Biochemist: Which surface does this nanobody cover on our target, an L,D-TPase catalytic domain-containing protein from Cyanophyceae?

The target sequence is: MKNQNYPDWMQRLKIFVAGAAVSLSVASLGTGAVWANSPNETIKQTIATLQKSDQRWIHIDLSKQKLIAWEGSKPVYAIVISSGKKSTPTRTGTFKIQSKLKTTRMRGRDYDVPNVPHAMFYEGNYGIHGAYWHKRFGTPVSHGCVNLAPNHAKWLFKWASVGTDVVIQK

The starting nanobody is: QVQLQESGGGLVQPGGSLRLSCAASGDISKYFLFGWYRQSPGKQRELVATILVNGQTDHVYSVKGRFTISRENAKNAWYLQMNSLKPEDTGVYYCHAESNTLPDSWGQGTQVTVSS

Predicted starting complex, target first:
């Protein structure tokens, strides 16, 4: 399924560069490239930029099921997470927190969860939030969101702002 | 890059205790997150606990209250105190260190077997 622009196998292929967009990217690329950077290279460039800044940003490593809250190059908090399961994977990429809700109801076709605590959305209905209904942190079990233990979700919510960068990679 | 060596594994009865140690040789100063992972036969390696350079810790729920990660800066070492061990804790335990600028470092693993 292609809910994600970047499936796992694509992240392992550094040279997956589609030639179909050659004319669309010409103005912004160097002499040797006619496409936008690969998704993995964009993630690496974003991390390098954020690490040289004094900004707060969030790094999520899906393979390790780990979230780190950063202030520039200074790590300030580390959280064991539960991301999306194989059938509903968490999308990798570079995002920004768009909205924050202290509590919210989350509904899908096969779930309806009231009073989800400390939700921060970074892409449509996908977000980072507390999960009181399970304890499977360290295992990807969600429908695509990044689940945190409620105490960690509260901490991260207080620390982060709308516009905080969220970088998700495998 | 640092080299990591686990010690303290072994065979223990259910309800028993073990203390795993990870000793780092080399310059640990570029590493910021230290941890323990475990792998049971036929399963994927899973995170057990982390400790950040500032002392903040986290543990997966299945070991919370039974396992405690700690770190001794002066000895370039971190530990996993494992109490109230259960057969499902059986596996190879790996220590782990993460850096911004260097590849992750892993130990070779130490076997923990919980069996009567």
């Amino acid at each position: 399924m292609k809910n994600q622009n970047y499936p796992d196998w694509m992240q392992r292929l550094k040279i997956f560069v589609a030639g179909a967009a050659v004319s669309l990217s010409v103005a912004s690329l160097g002499t040797g490239a006619v496409w936008a950077n690969s998704p993995n290279e964009t993630i690496k460039q974003t991390i390098a930029t954020l690490q040289k800044s004094d900004q707060r940003w969030i790094h999520i490593d899906l393979s390790k099921q780990k979230l780190i809250a950063w202030e520039g190059s200074k790590p300030v908090y580390a959280i064991v997470i539960s991301s999306g399961k194989k059938s509903t994977p968490t999308r990798t990429g570079t995002f920004k927190i768009q909205s924050k809700l202290k509590t919210t109801r989350m509904r899908g076709r096969d779930y309806d969860v009231p009073n989800v605590p400390h939700a921060m959305f970074y892409e449509g209905n996908y977000g980072i939030h507390g999960a009181y209904w399970h304890k499977r942190f360290g295992t990807p079990v969600s429908h695509g969101c990044v689940n945190l233990a409620p105490n960690h979700a509260k901490w991260l919510f207080k620390w982060a702002s709308v516009g905080t960068d969220v970088v998700i990679q495998k | 890059q640092v080299q990591l060596q686990e010690s303290g594994g072994g065979l223990v009865q259910p309800g028993g205790s073990l203390r795993l140690s990870c000793a780092a040789s080399g310059d640990i100063s570029k590493y910021f997150l230290f941890g323990w992972y475990r792998q049971s036969p036929g399963k994927q390696r899973e995170l057990v606990a982390t400790i950040l350079v500032n002392g903040q810790t986290d543990h997966v729920y299945s070991v919370k209250g039974r396992f405690t990660i700690s770190r001794e800066n002066a000895k370039n070492a971190w530990y996993l105190q494992m109490n109230s061990l259960k057969p499902e804790d059986t596996g190879v335990y790996y220590c782990h260190a993460e850096s911004n600028t260097l590849p992750d470092s892993w130990g070779q693993g130490t076997q923990v077997t919980v069996s009567s």

Structural biologist: Mostly strands and adjoining loops: a hydrophobic patch at Ile68, Trp70 and Pro75, exposed backbone from Val76 to Val80, and the positive Lys64 and Lys66. All structures and outcomes here are computed predictions, with no binding measured. Numbering runs sequentially along each chain, without an antibody scheme.

Biochemist: What does L102F+D104E do in CDR3?

Structural biologist: It outperforms the start in silico and becomes the running best. Glu104 keeps aspartate's salt bridge to target Lys64, which gains a contact with binder His96 and loses its bridge to binder Glu98. Neither residue at 102 makes steady contact, so the gain has no clear source.

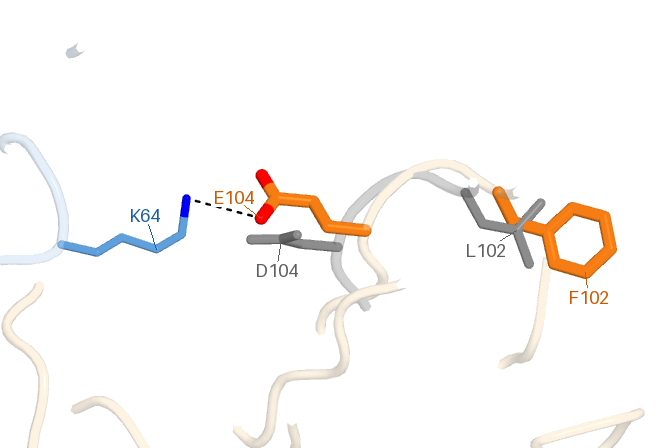
D104E+L102F with target Lys64, showing old side chains in gray, new ones in orange and target residues in blue. These views use one predicted model apiece and draw its polar contacts as dashes; some don't hold up in repeat predictions, and the text doesn't count them.

Biochemist: And D58N+E104Q?

Structural biologist: That underperforms the running best. In CDR2, Asn58 trades hydrogen bonds with target His152 and the Val80 backbone for one with the Ala78 backbone. Gln104 reduces the Lys64 salt bridge to a hydrogen bond, plausibly costing attraction.

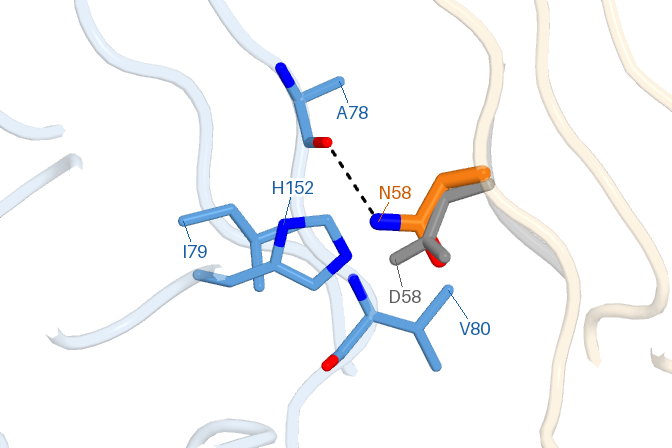
D58N beside target Ala78, Ile79, Val80 and His152.

Biochemist: How about L52F+N100P?

Structural biologist: It underperforms badly. In CDR2, Phe52 keeps leucine's contacts with target Pro75 and Val76 but loses Tyr77, and binder Asn54 loses its bond to the Val76 backbone, perhaps displaced by the ring. In CDR3, Pro100 still meets target Trp70 but gives up hydrogen bonds to Gln51 and Ser73.

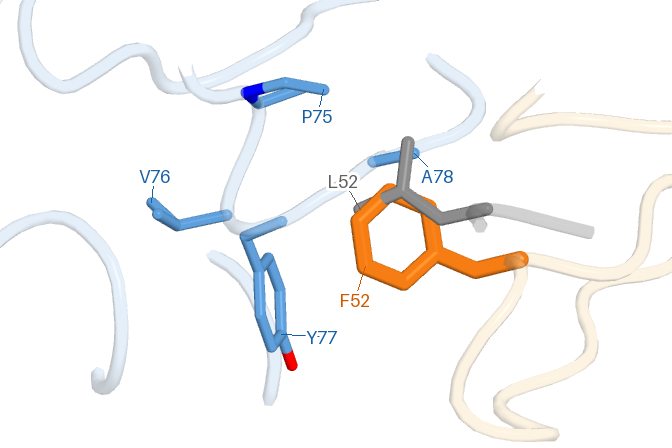
L52F with target Pro75, Val76, Tyr77 and Ala78.

Biochemist: What comes of H59Y+N100L?

Structural biologist: A draw, so the running best stays. Binder residue 59, in CDR2, only grazes target Val80 either way. Leu100 rests against target Trp70 and Ser73 without asparagine's hydrogen bonds, suggesting those are dispensable here.

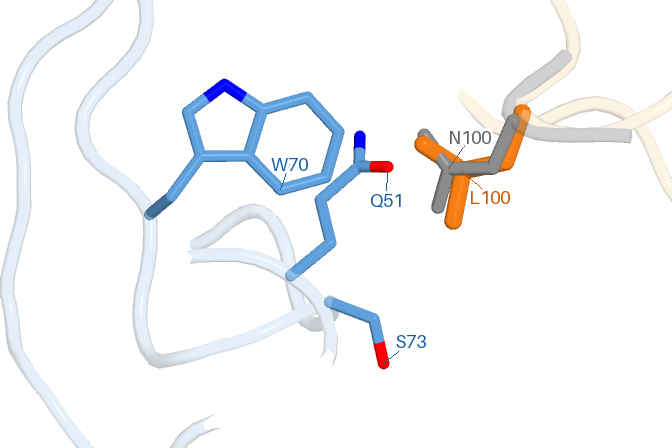
N100L near target Gln51, Trp70 and Ser73.

Biochemist: And L52F+D58G?

Structural biologist: This pair underperforms by a wide margin. The nanobody cannot be placed reliably, so its new contacts are unknown. Enlarging Leu52 while removing the Asp58 side chain may unsettle CDR2 along the target strand.

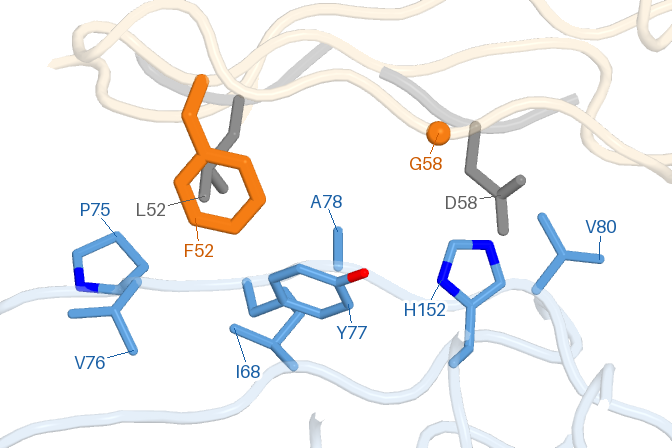
L52F+D58G with target Ile68, Pro75 through Ala78, Val80 and His152.

Biochemist: What about L52F+D58E?

Structural biologist: It also underperforms heavily, again with an uncertain placement. Keeping a negative charge at binder position 58 is not enough. Suspicion falls on the shared Phe52, though these rounds do not isolate it.

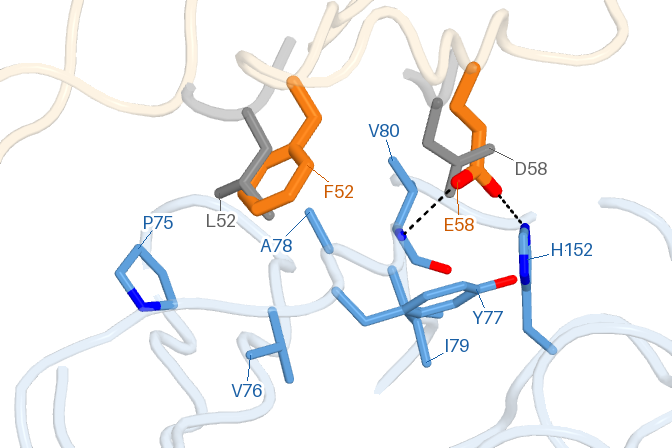
L52F+D58E with target Pro75 through Val80 and His152.

Biochemist: How does N54I+E104Y fare?

Structural biologist: It greatly underperforms in silico. Ile54 touches target Val76 but cannot hydrogen-bond to its backbone as asparagine does, and Tyr104 lies against target Lys64 without a salt bridge. Binder Asn100 also loses its bond to target Gln51. Simple packing seems a poor substitute for these polar links.

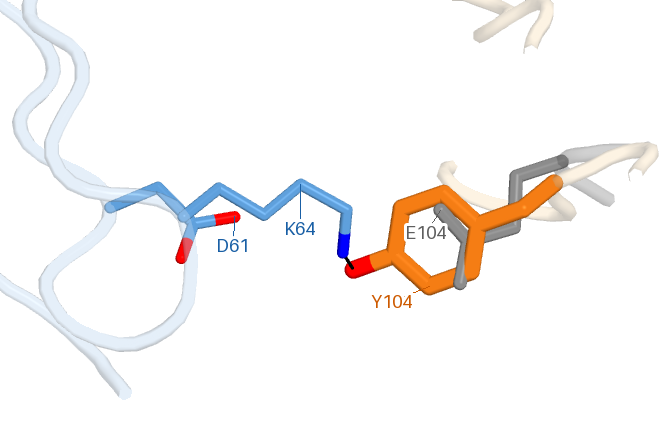
E104Y beside target Asp61 and Lys64.

Biochemist: What happens with L52W+Q56F?

Structural biologist: It underperforms severely, and no dependable arrangement of the complex emerges. In the running best, Gln56 of CDR2 lies against target Tyr77 and Ala78 and hydrogen-bonds to the Ala78 backbone. A phenylalanine side chain offers no such bond, and tryptophan may be too large for the space Leu52 occupies.

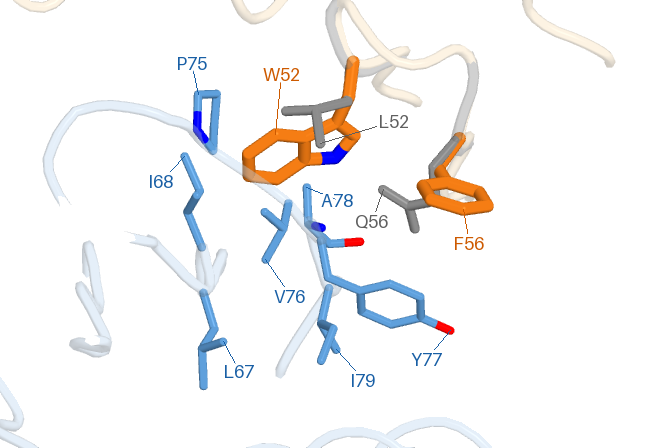
L52W+Q56F laid onto the earlier design's pose, with target Leu67, Ile68 and Pro75 through Ile79.

Biochemist: And L33E+N100K?

Structural biologist: That outperforms the running best, and both changes carry forward. In CDR1, Glu33 keeps leucine's contact with target Lys66 and adds a salt bridge, while binder Glu98 loses its own. Lys100 holds on to target Trp70 and the Ser73 backbone but drops the Gln51 bond, and binder Leu52 gains target Ala78. The new charge pair is a plausible cause, though either change could contribute.

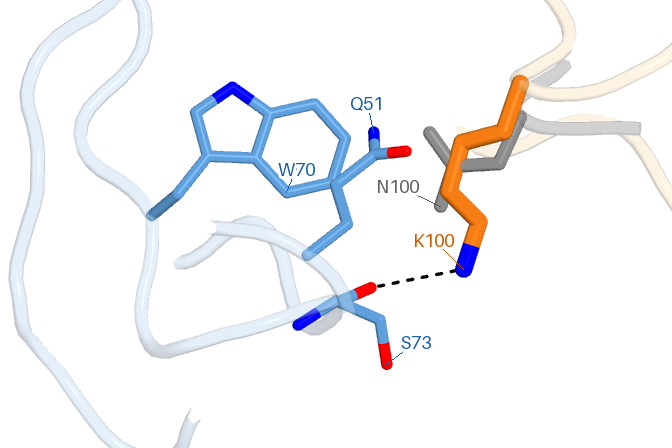
N100K with target Gln51, Trp70 and Ser73.

Biochemist: What does D58A+P103E do?

Structural biologist: It outperforms in silico and takes over as the running best. Ala58 gives up aspartate's bonds to target Val80 and His152 and simply touches Ala78. Position 103 in CDR3 has no lasting contact before or after. Elsewhere, binder Glu98 regains its bridge to target Lys66, though close to the negative target Asp61, and the Lys100 backbone bonds to target Gln51, while binder His96 leaves target Lys64. The nanobody may settle a little differently, but the contacts of the changed residues do not explain the gain.

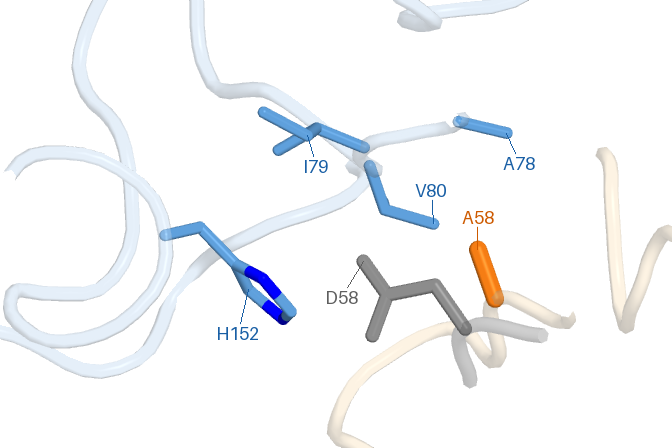
D58A beside target Ala78, Ile79, Val80 and His152.

Biochemist: How about E33F+F102H?

Structural biologist: That pair underperforms sharply. Phe33 abandons target Lys66 for the hydrophobic patch, where binder Phe32 loses target Ile68 and Trp70, as though the neighboring rings compete for one site. Binder Phe102 by now rests on target Ile47 and His59, and the more polar histidine only brushes them.

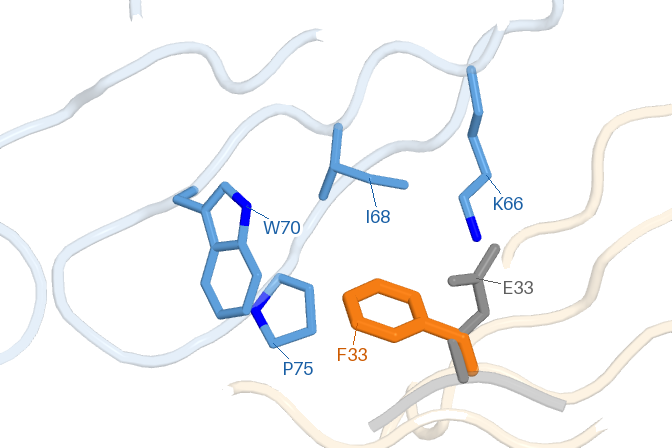
E33F with target Lys66, Ile68, Trp70 and Pro75.

Biochemist: And K100D+E104Q?

Structural biologist: It underperforms the running best. Asp100 keeps the backbone bond to target Gln51 but loses the contacts that lysine's long chain makes with Trp70 and Ser73, although binder Phe102 now reaches Trp70. Gln104 again exchanges the salt bridge to target Lys64 for a hydrogen bond. Either loss could matter.

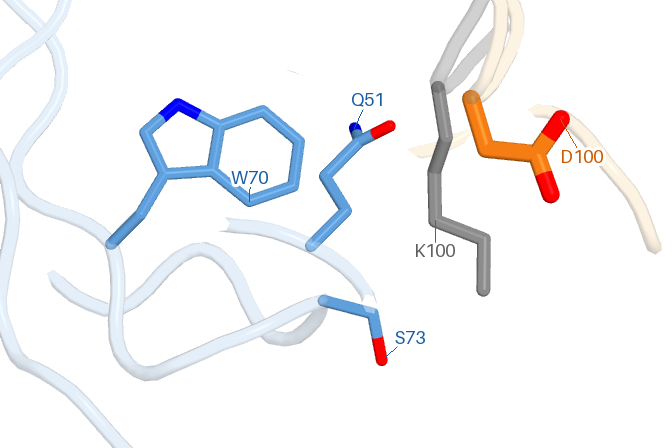
K100D near target Gln51, Trp70 and Ser73.

Biochemist: What comes of L52I+F102Y?

Structural biologist: It underperforms, for reasons the contacts leave unclear. Ile52 keeps target Pro75 and Tyr77 and swaps Ala78 for Val76, while Tyr102 sits on target Ile47 and His59 just as phenylalanine does. Isoleucine's different branching or tyrosine's added hydroxyl might fit less comfortably.

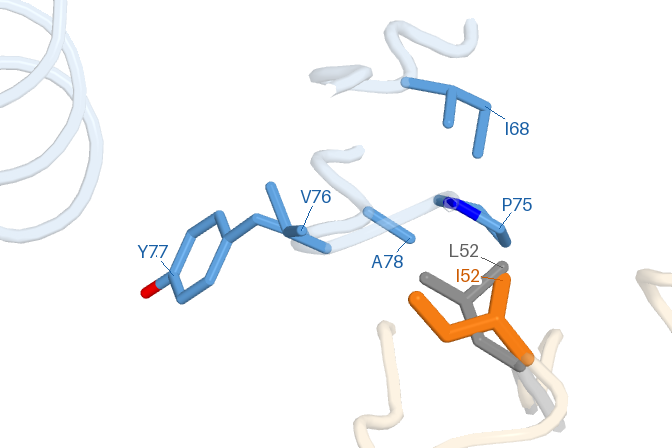
L52I with target Ile68 and Pro75 through Ala78.

Biochemist: How does E33W+N54F fare?

Structural biologist: It underperforms by a long way. Trp33 spreads over target Lys66, Ile68 and Trp70 but cannot form a salt bridge, and binder Phe32 loses Ile68. Phe54 forfeits the bond to the target Val76 backbone and scarcely reaches Pro75. The added aromatic surface apparently fails to repay two lost polar links.

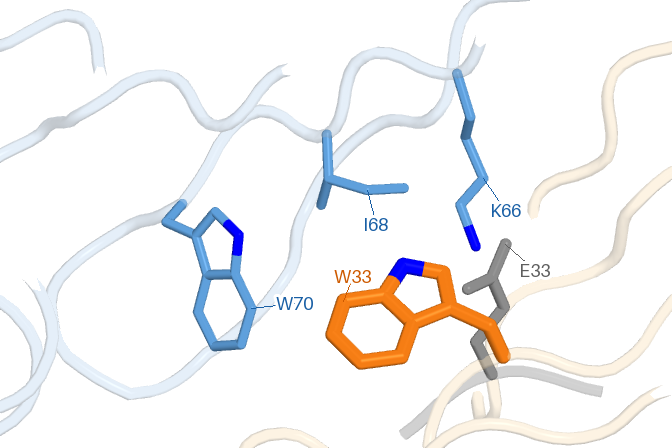
E33W beside target Lys66, Ile68 and Trp70.

Biochemist: What about N54E+E104T?

Structural biologist: This round underperforms heavily in silico. Glu54 lacks asparagine's hydrogen-bond donor, which may be why it leaves the target Val76 backbone and merely skims Lys74 and Pro75. The short, neutral Thr104 hardly meets target Lys64. Binder Glu98 picks up a bridge to that lysine, seemingly without making up the difference.

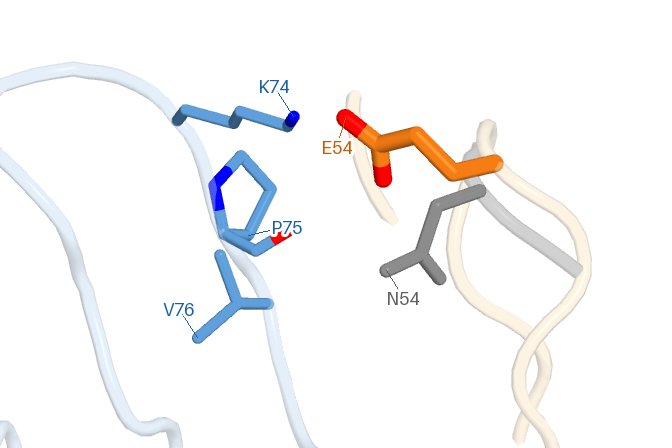
N54E with target Lys74, Pro75 and Val76.

Biochemist: And F32E+K100R?

Structural biologist: It greatly underperforms the running best. Phe32 in CDR1 covers target Ile68, Trp70 and Pro75, whereas Glu32 keeps only Pro75, and a carboxylate is probably ill suited to so greasy a surface. Arg100 retains target Trp70 and the backbone bond to Gln51 but loses Ser73.

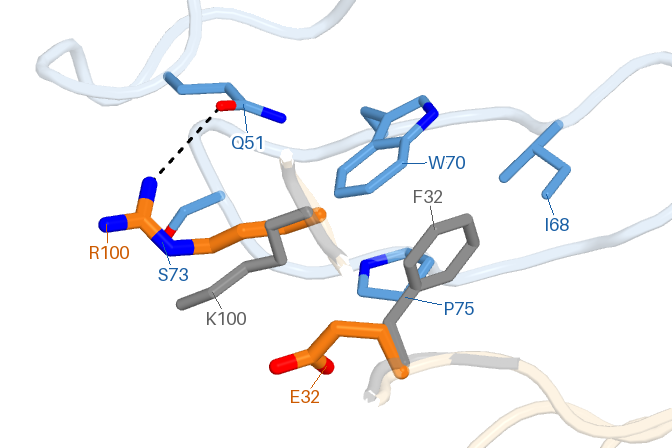
K100R+F32E with target Gln51, Ile68, Trp70, Ser73 and Pro75.

Biochemist: What happens with K30G+A58S?

Structural biologist: It underperforms badly, and the contacts offer little explanation. Position 30 in CDR1 has no regular partner on the target with either residue. Ser58 replaces alanine's packing against target Ala78 with a hydrogen bond to its backbone, and binder Lys100 slips off target Ser73. Glycine might loosen the loop carrying binder Phe32 and Glu33, but that is conjecture.

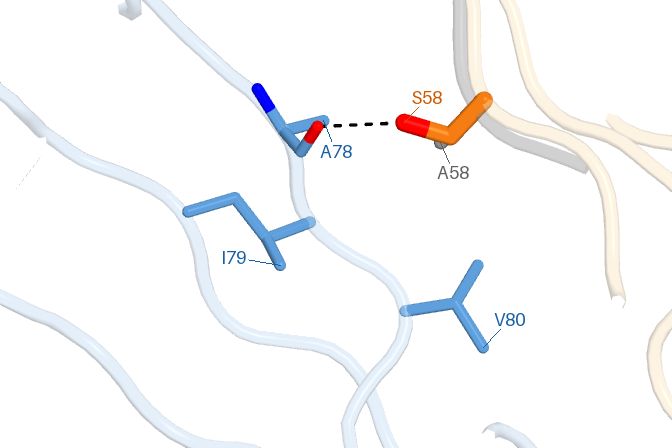
A58S beside target Ala78, Ile79 and Val80.

Biochemist: How about F32L+K100L?

Structural biologist: That underperforms by a wide margin, with a placement too uncertain to read contacts from. Leu32 may be too small to cover the patch as phenylalanine does. Leucine at binder position 100 is tolerated in an earlier round, which points toward position 32, but here it replaces lysine in a different background.

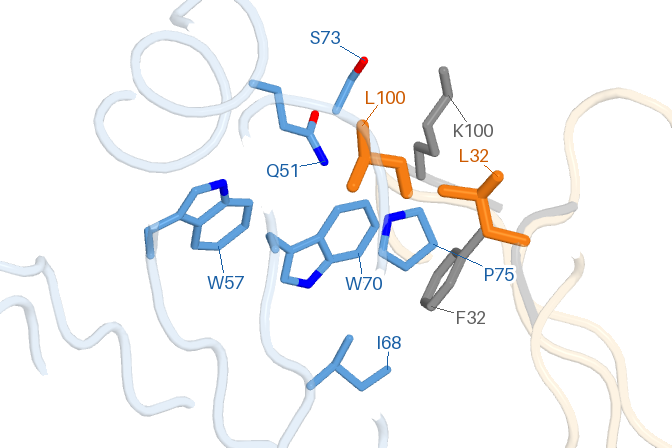
K100L+F32L laid onto the earlier design's pose, with target Gln51, Trp57, Ile68, Trp70, Ser73 and Pro75.

Biochemist: Which design comes out best overall?

Structural biologist: The one carrying L33E+D58A+N100K+L102F+P103E+D104E. It far outperforms the start in silico, and its interface is predicted with confidence.

Its sequence is: QVQLQESGGGLVQPGGSLRLSCAASGDISKYFEFGWYRQSPGKQRELVATILVNGQTAHVYSVKGRFTISRENAKNAWYLQMNSLKPEDTGVYYCHAESKTFEESWGQGTQVTVSS

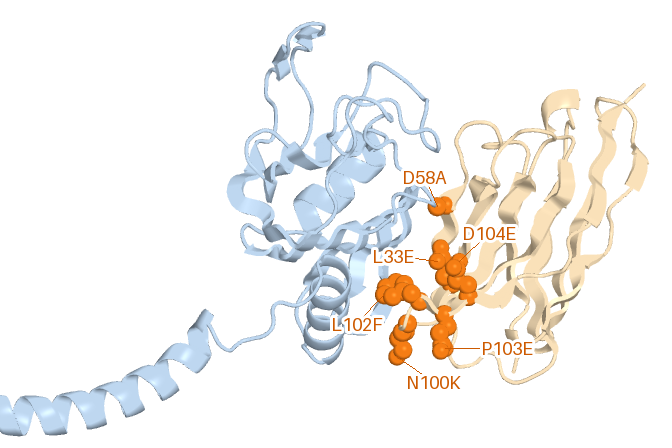
The whole final complex, with the target in pale blue, the binder in pale orange and side chains that differ from the start as orange spheres.

Biochemist: So what does this target want from a binder?

Structural biologist: The predictions favor a fitted hydrophobic center with acidic side chains beside it. Binder Phe32 covers target Ile68, Trp70 and Pro75, and binder Leu52 lies on target Pro75, Tyr77 and Ala78. Binder Glu33 and Glu98 pair with target Lys66, and binder Glu104 with target Lys64.

Along the target strand, they favor the amides of binder Asn54 and Gln56, which bond to the Val76 and Ala78 backbone, with a small alanine sufficing at 58. In CDR3, the favored design lays the long Lys100 across target Trp70 and Ser73, and the Phe102 ring on target Ile47 and His59.

Since the changes come in pairs, each preference is an inference. Still, the predictions argue against aromatic rings at binder positions 33 and 52, replacing Phe32 or Asn54, and removing the negative charge at 104.